# Nanobody substitutions at the surface of a DUF2249 protein

The target, a DUF2249 domain-containing protein from Pseudomonadota: MAPAWLEDGIAHIDVRSLPPPEPLVAILRRIRELRTGDSLIVHHNRVPVLLFPELAEIGWEAEQIPAPAGEVRLLLRAAP

The starting nanobody (VHH): QWQLVESGGGLVQAGGSLRLSCTASGFDLEFLPVAWYRQTAGNEREWVAVIRRDGSTKYAKSVKGRFTISRDNAKNTVYLQMNSLKPEDTAVYYCATEVVDPRTNKGYDYWGQGTPVTVSS

Co-folded model of the target and the binder:
Amino acid sequence: MAPAWLEDGIAHIDVRSLPPPEPLVAILRRIRELRTGDSLIVHHNRVPVLLFPELAEIGWEAEQIPAPAGEVRLLLRAAP
Amino acid sequence: QWQLVESGGGLVQAGGSLRLSCTASGFDLEFLPVAWYRQTAGNEREWVAVIRRDGSTKYAKSVKGRFTISRDNAKNTVYLQMNSLKPEDTAVYYCATEVVDPRTNKGYDYWGQGTPVTVSS
Repeated sequence: MAPAWLEDGIAHIDVRSLPPPEPLVAILRRIRELRTGDSLIVHHNRVPVLLFPELAEIGWEAEQIPAPAGEVRLLLRAAP
Repeated sequence: QWQLVESGGGLVQAGGSLRLSCTASGFDLEFLPVAWYRQTAGNEREWVAVIRRDGSTKYAKSVKGRFTISRDNAKNTVYLQMNSLKPEDTAVYYCATEVVDPRTNKGYDYWGQGTPVTVSS
């Protein structure tokens, strides 16, 4: 299972250890556990090309935010 | 060398049409998902359309009804037909796919170099 935690009240998941399609599955499962208005920070090792279409289907979006070298970090939230 | 190459971009007036091509060399696109993205200066790449392994398609809200993604496996090519173009469709368009190396189970994203599209009013 991918590491998942709360930090400063914000949900996090680290999918860097998972082979495709498991990162996508884990992210979508984590989203289903969140309360209305919650955000999710995803720790990934690349820009997840196939995630954005699936987020759009559920009314969510993602924004890349600053991360250390070798990490791609995404802030996911419900689209307005 | 494995690569994706976009072509078909250019300058077109609003209301016009363009067809973009995404051709793979070094590997087959058959049974791979292919997505189109676009990017304007100073912004992150925005997802536009995807064709999935099973042939199903999905579109961003801003392009649904105007853009069509399709696949021609004989040519190892995925197309994006763009109709009723608007100035806000101006961007560099990229195609991308995900390949899993069966020896390592690592995923790799392959992106093309992009093809610019300018829609003038």

The target site spans loop residues R16 and L18 to P20, a second loop stretch from N45 to L50, and the helical residues F52, P53, E54, A56 and E57. The nanobody's CDR3 faces the loops, CDR2 faces the helix, and framework aromatics meet both. Numbering is sequential along each chain and follows no antibody scheme.

All structures and binding changes here come from computation, and none has been checked by experiment. Each mutant is made from the current lead, initially the starting nanobody, and every substitution is in the binder.

## CDR1 and CDR3 along the target loops

What happens when CDR1 takes the substitution P33D?

Result: Predicted binding is about the same, and the starting design remains the lead. Aspartate rests against target L50, as proline does. Elsewhere, binder K58 gains a salt bridge to target E54 and leaves P53, while binder E44 loses its contacts with target Q64.

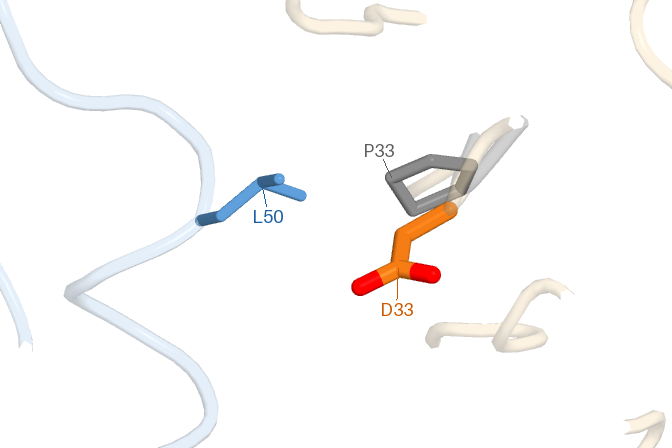
P33D beside target L50, with the old side chain gray, the new one orange and target residues blue. Only one of the repeated predictions is pictured each time, with dashes for its possible hydrogen bonds; only those that persist from model to model count as bonds in the text.

How does D109N, which turns a CDR3 acid into an amide, affect binding?

Result: The predicted gain is large, and this mutant becomes the current lead. Aspartate touches target R46 and V49 and forms a salt bridge with R46. Asparagine stays against R46 and hydrogen bonds to the backbone of target V47. An amide can donate a hydrogen bond where a carboxylate cannot, which plausibly outweighs the lost charge pair.

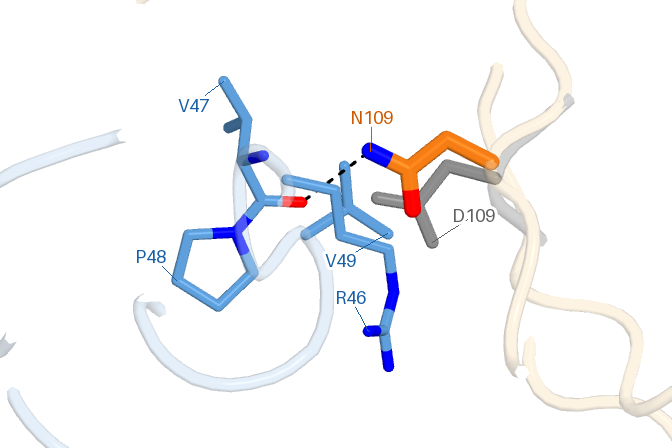
D109N with target R46, V47, P48 and V49.

What does G107Q do in CDR3?

Result: It is predicted to weaken binding, so glycine stays. Glycine only grazes target P20 and R46, whereas glutamine lies against both and hydrogen bonds to R46. Binder E98 shifts from target P20 toward V49 and the L50 backbone, and binder N109 loses its packing against target R46. The new contacts may come at the expense of their neighbours.

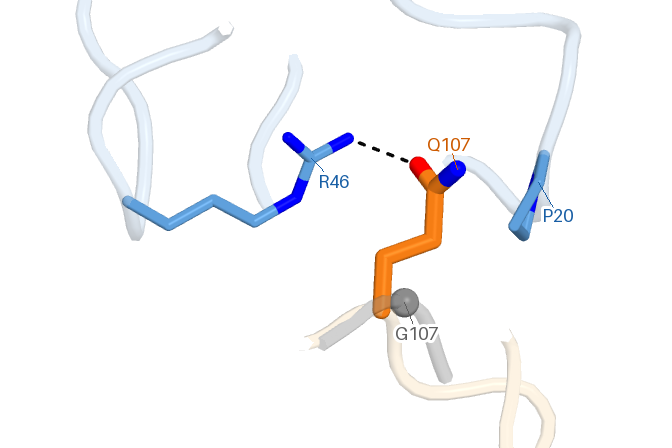
G107Q next to target P20 and R46.

How does G107R, with its long, positive side chain, compare with the lead?

Result: This mutant is expected to be a much weaker binder and is set aside. Its complex cannot be modelled reliably, so there are no contacts to explain the loss. Crowding and repulsion from target R46 are possibilities.

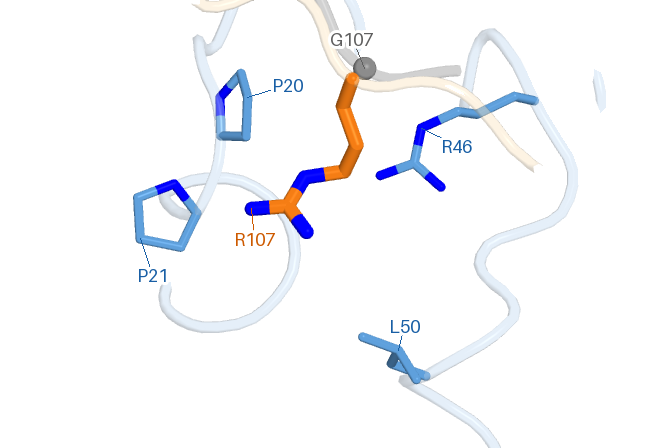
G107R with target P20, P21, R46 and L50.

## CDR2 on the target helix

What follows when K58L replaces a CDR2 lysine with leucine?

Result: The mutant is predicted to bind far better and takes over as lead, carrying D109N with it. Lysine contacts only target E57, with which it forms a salt bridge. Leucine spreads across target P53, E54 and E57. Although this helix is acidic, its proline ring and glutamate methylenes offer a nonpolar surface, and covering that surface is probably worth more than an exposed ion pair.

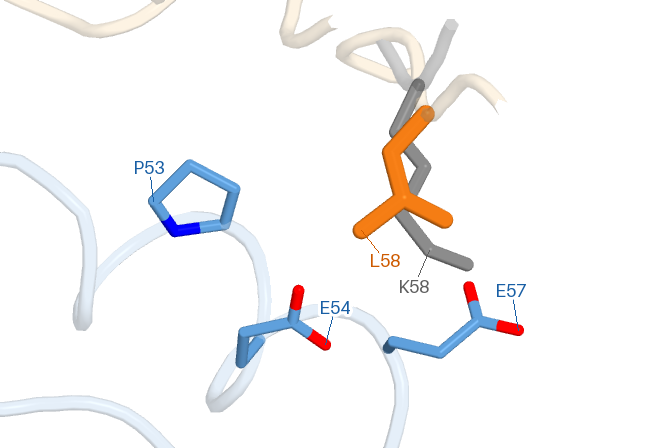
K58L against target P53, E54 and E57.

## CDR3 around target P20, R46 and V49

What is the effect of G107S, which adds a small polar side chain?

Result: A large predicted loss leaves the lead as it is. Serine reaches target P20 and R46 more fully than glycine and hydrogen bonds to R46, but binder N109 again loses its packing there. Since even serine is costly, the loop may need glycine's backbone freedom or its lack of bulk.

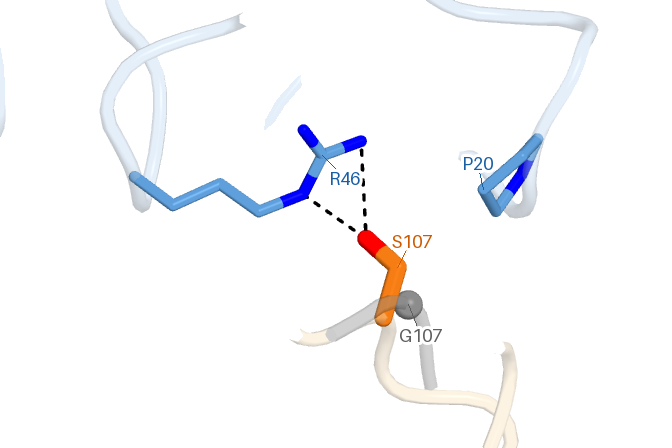
G107S near target P20 and R46.

Does T97V, which swaps a hydroxyl for a methyl group, alter binding?

Result: Little change is predicted, and threonine is kept. Threonine only brushes target V49, and valine has no consistent target contact. The backbone of binder G107 gains hydrogen bonds to target N45 and R46, without an evident net benefit.

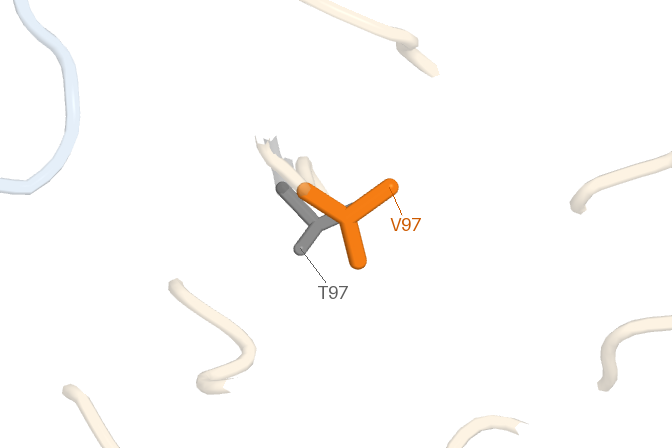
T97V, with no target residue close enough to be drawn.

How do A96L and N109Q fare together?

Result: The pair is expected to bind about as well as the lead and is not carried forward. Leucine meets target V49 and L50, where alanine scarcely reaches V49. Glutamine keeps the hydrogen bond to the target V47 backbone but loses asparagine's packing against R46 and V49. The two effects may cancel, or both may be small.

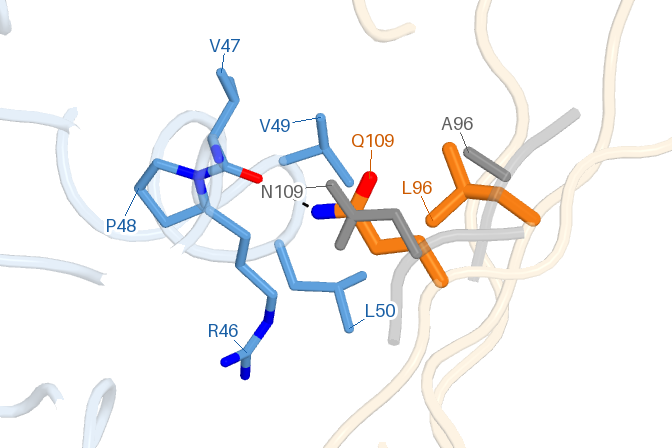
A96L and N109Q along target residues R46 to L50.

What comes of combining G107Y with Y108R?

Result: Binding is predicted to weaken sharply, so neither is kept. Tyrosine 107 covers target P20, P21 and R46, while position 108 goes from a marginal contact with R46 to none that persists. Binder N109 loses its packing against target R46 and V49. This resembles the other replacements of G107, although the share due to Y108R is unknown.

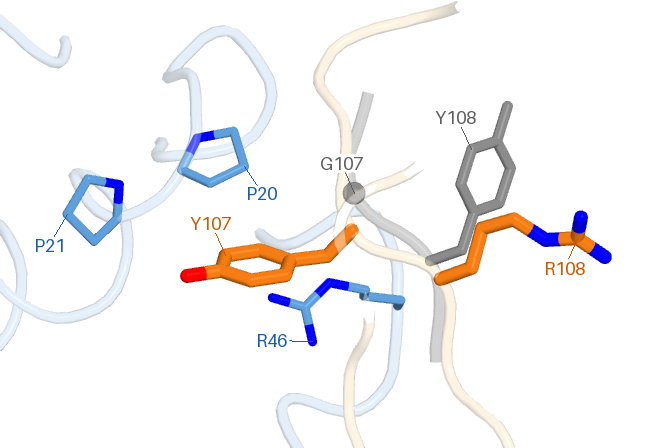
G107Y and Y108R with target P20, P21 and R46.

What if N105G removes a CDR3 side chain?

Result: Predicted binding hardly moves, and the lead stands. Asparagine rests on target P19, while glycine only skims P19 and P20. That side-chain contact appears to contribute little.

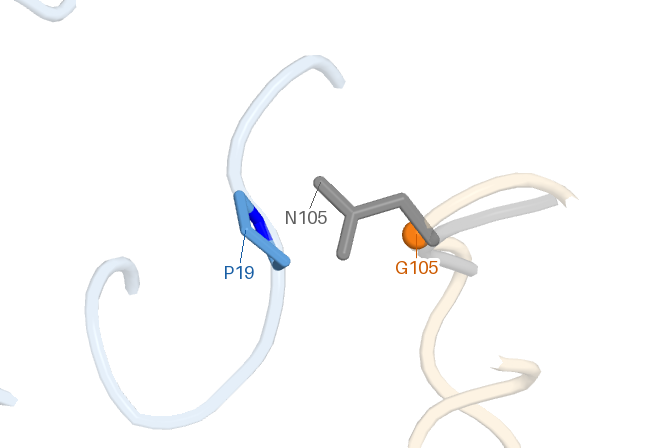
N105G beside target P19.

## The CDRs across the helix and loops

How does the nanobody respond to L58Y together with G107D?

Result: It is predicted to bind far worse, and both substitutions are dropped. Tyrosine touches target A56 and E57, giving up leucine's contacts with P53 and E54. Aspartate, unlike glycine, sits against target P20 and R46 and forms a salt bridge with R46, while binder N109 loses its packing on that arginine. Either substitution could be responsible.

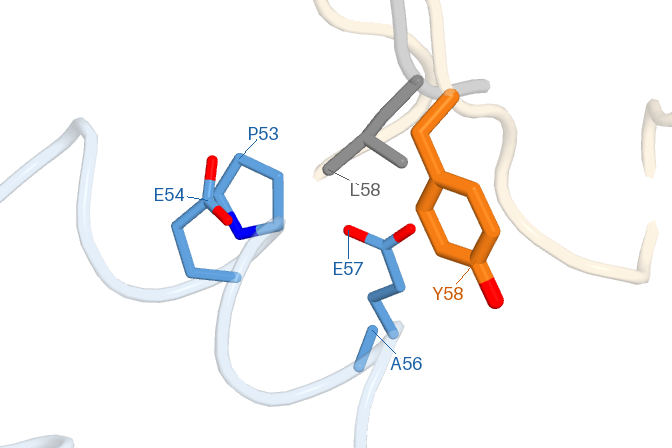
L58Y with target P53, E54, A56 and E57.

What do V99L and Y108E do as a pair in CDR3?

Result: They are predicted to strengthen binding, and both join the current lead. Neither valine nor leucine at 99 holds a target contact, and tyrosine and glutamate at 108 both merely graze target R46. The binder G107 backbone gains a hydrogen bond to target N45, and binder N105 leaves target P19. Direct contacts explain little here. A change in loop shape or longer-range attraction to target R46 could contribute, and neither substitution can be credited alone.

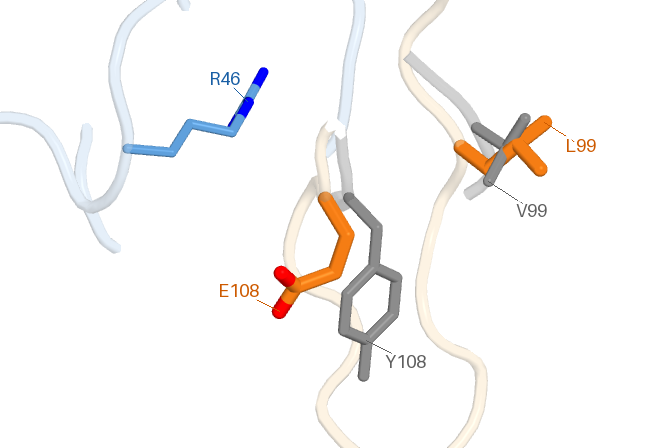
V99L and Y108E, shown with target R46.

What happens with R52H in CDR2 and E98N in CDR3?

Result: The predicted loss is large, and the lead is unchanged. Histidine makes a hydrogen bond to target E54 in place of arginine's salt bridge. Asparagine keeps only target P20, losing glutamate's packing against R46 and L50 and its salt bridge with R46. Two parts of the interface change at once, so their costs cannot be separated.

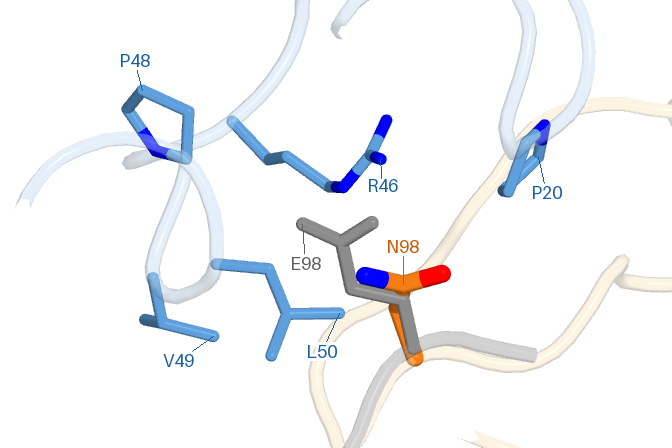
E98N among target P20, R46, P48, V49 and L50.

Does K106R, an exchange of one positive residue for another, make a difference?

Result: Essentially none is predicted, so lysine remains. Both side chains make only glancing contact with target R16 and N45, which suggests a peripheral position.

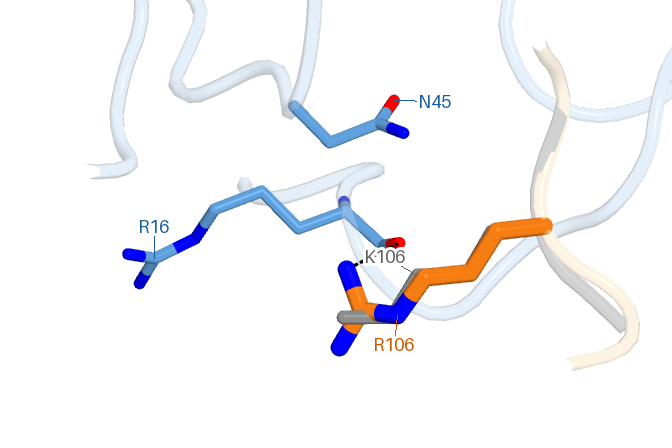
K106R near target R16 and N45.

How does a mutant with two new serines, R52S and G107S, compare?

Result: A much weaker binder is expected, and it is not retained. In the lead, R52 pairs with target E54, and the G107 backbone hydrogen bonds to target N45 and R46. The mutant has no dependable modelled pose, so its contacts are unknown. G107S alone gives a large predicted loss in an earlier lead, which leaves the role of R52S open.

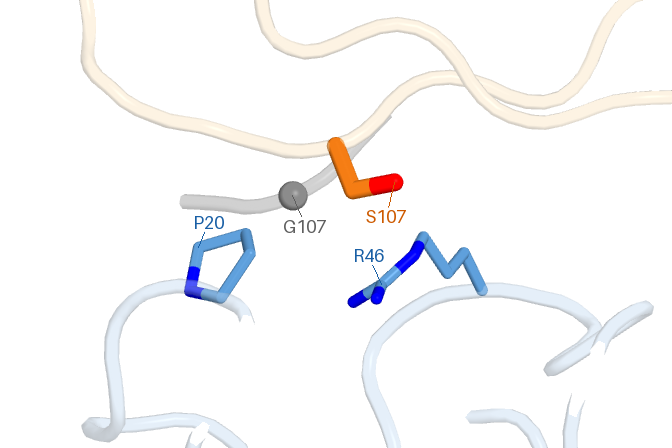
G107S with target P20 and R46.

What is the outcome of E98M combined with K106G?

Result: The mutant is predicted to bind worse, and the lead holds. Methionine still touches target P20 and R46 but lacks glutamate's salt bridge and its contact with target L50. Position 106 stays marginal, now near target P20 instead of R16 and N45. Binder G107 loses its hydrogen bond to target N45, and binder N109 loses its hold on target R46. Either substitution might unsettle the loop.

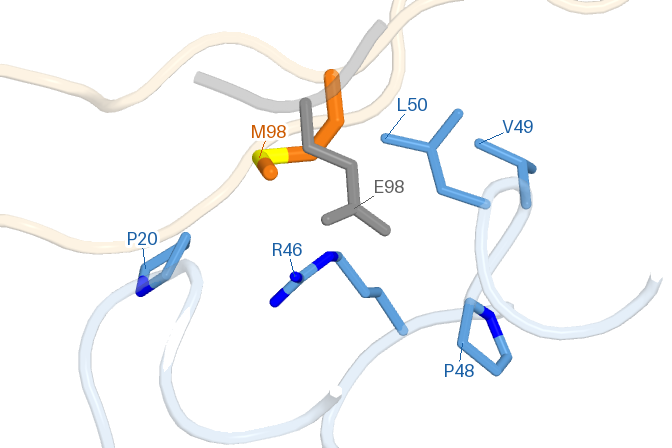
E98M among target P20, R46, P48, V49 and L50.

What do two aromatic substitutions, A35F in CDR1 and L58W in CDR2, bring?

Result: They bring a large predicted loss and are discarded. In the lead, alanine just reaches target L50, and leucine lies across target P53, E54 and E57. The mutant cannot be placed on the target with confidence. One or both rings may be too bulky, but no contacts are available to show it.

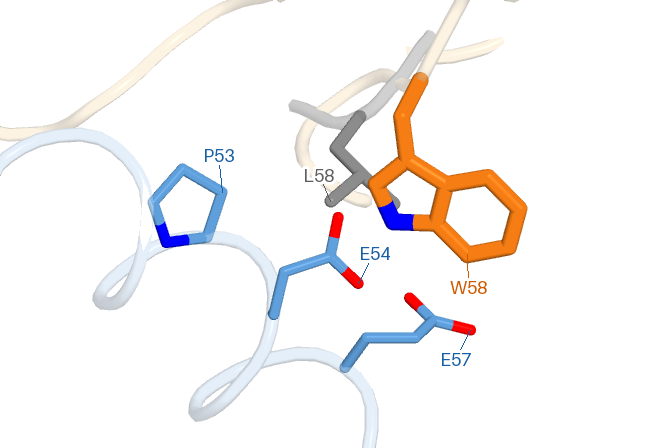
L58W beside target P53, E54 and E57.

What does E98V do on its own?

Result: Predicted binding is about level with the lead, which keeps its glutamate. Valine preserves the packing against target P20, R46 and L50 without the salt bridge, and binder N105 regains contact with target P19. Fit may therefore matter more than charge at 98. Asparagine and methionine both lose target L50, consistent with this reading, though each comes with a second substitution.

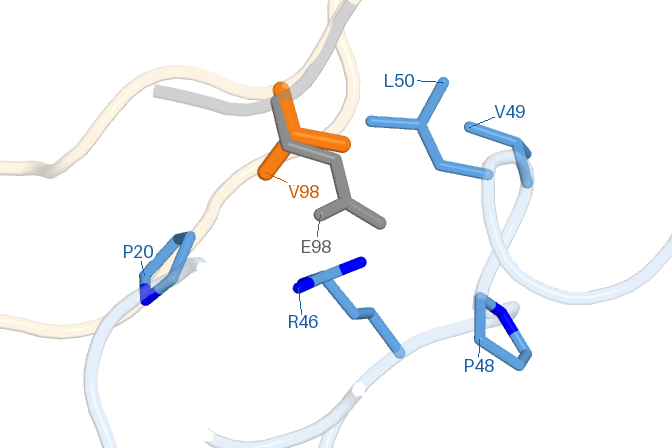
E98V among target P20, R46, P48, V49 and L50.

## The whole interface

The best design in the series carries K58L, V99L, Y108E and D109N. It is predicted to bind far better than the starting nanobody, and its interface is modelled with confidence.

Its sequence: QWQLVESGGGLVQAGGSLRLSCTASGFDLEFLPVAWYRQTAGNEREWVAVIRRDGSTLYAKSVKGRFTISRDNAKNTVYLQMNSLKPEDTAVYYCATELVDPRTNKGENYWGQGTPVTVSS

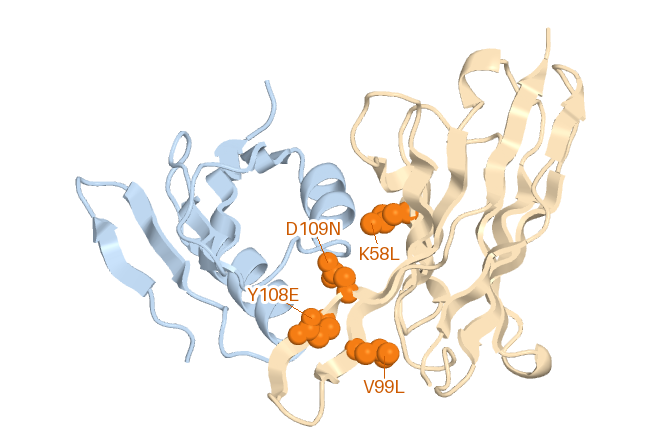
The final complex, with the target pale blue, the binder pale orange and side chains that differ from the start as orange spheres.

At the target loops, the predictions favor asparagine over aspartate at binder position 109, where the amide can hydrogen bond to target R46 and the V47 backbone. They favor glycine at 107, whose backbone meets target N45 and R46. Position 98 accepts glutamate or valine, both of which fit against target P20, R46 and L50. Binder L99 and E108 are favored as a pair.

At the helix, the predictions favor leucine at binder position 58, covering target P53, E54 and E57. Binder R52 pairs with target E54, though it is never changed alone. Framework Y37 and W111 meet target V49, and binder W47 and V50 lie on the helix. These aromatic and nonpolar contacts are part of the modelled interface, but no mutant tests them.

The predictions argue most consistently against a side chain at 107, since every mutant that has one is expected to bind worse, even when it adds contacts. Aromatic residues at 58 also call for caution, although they appear only in double mutants. Overall, close packing and backbone hydrogen bonds seem to serve this target better than additional salt bridges.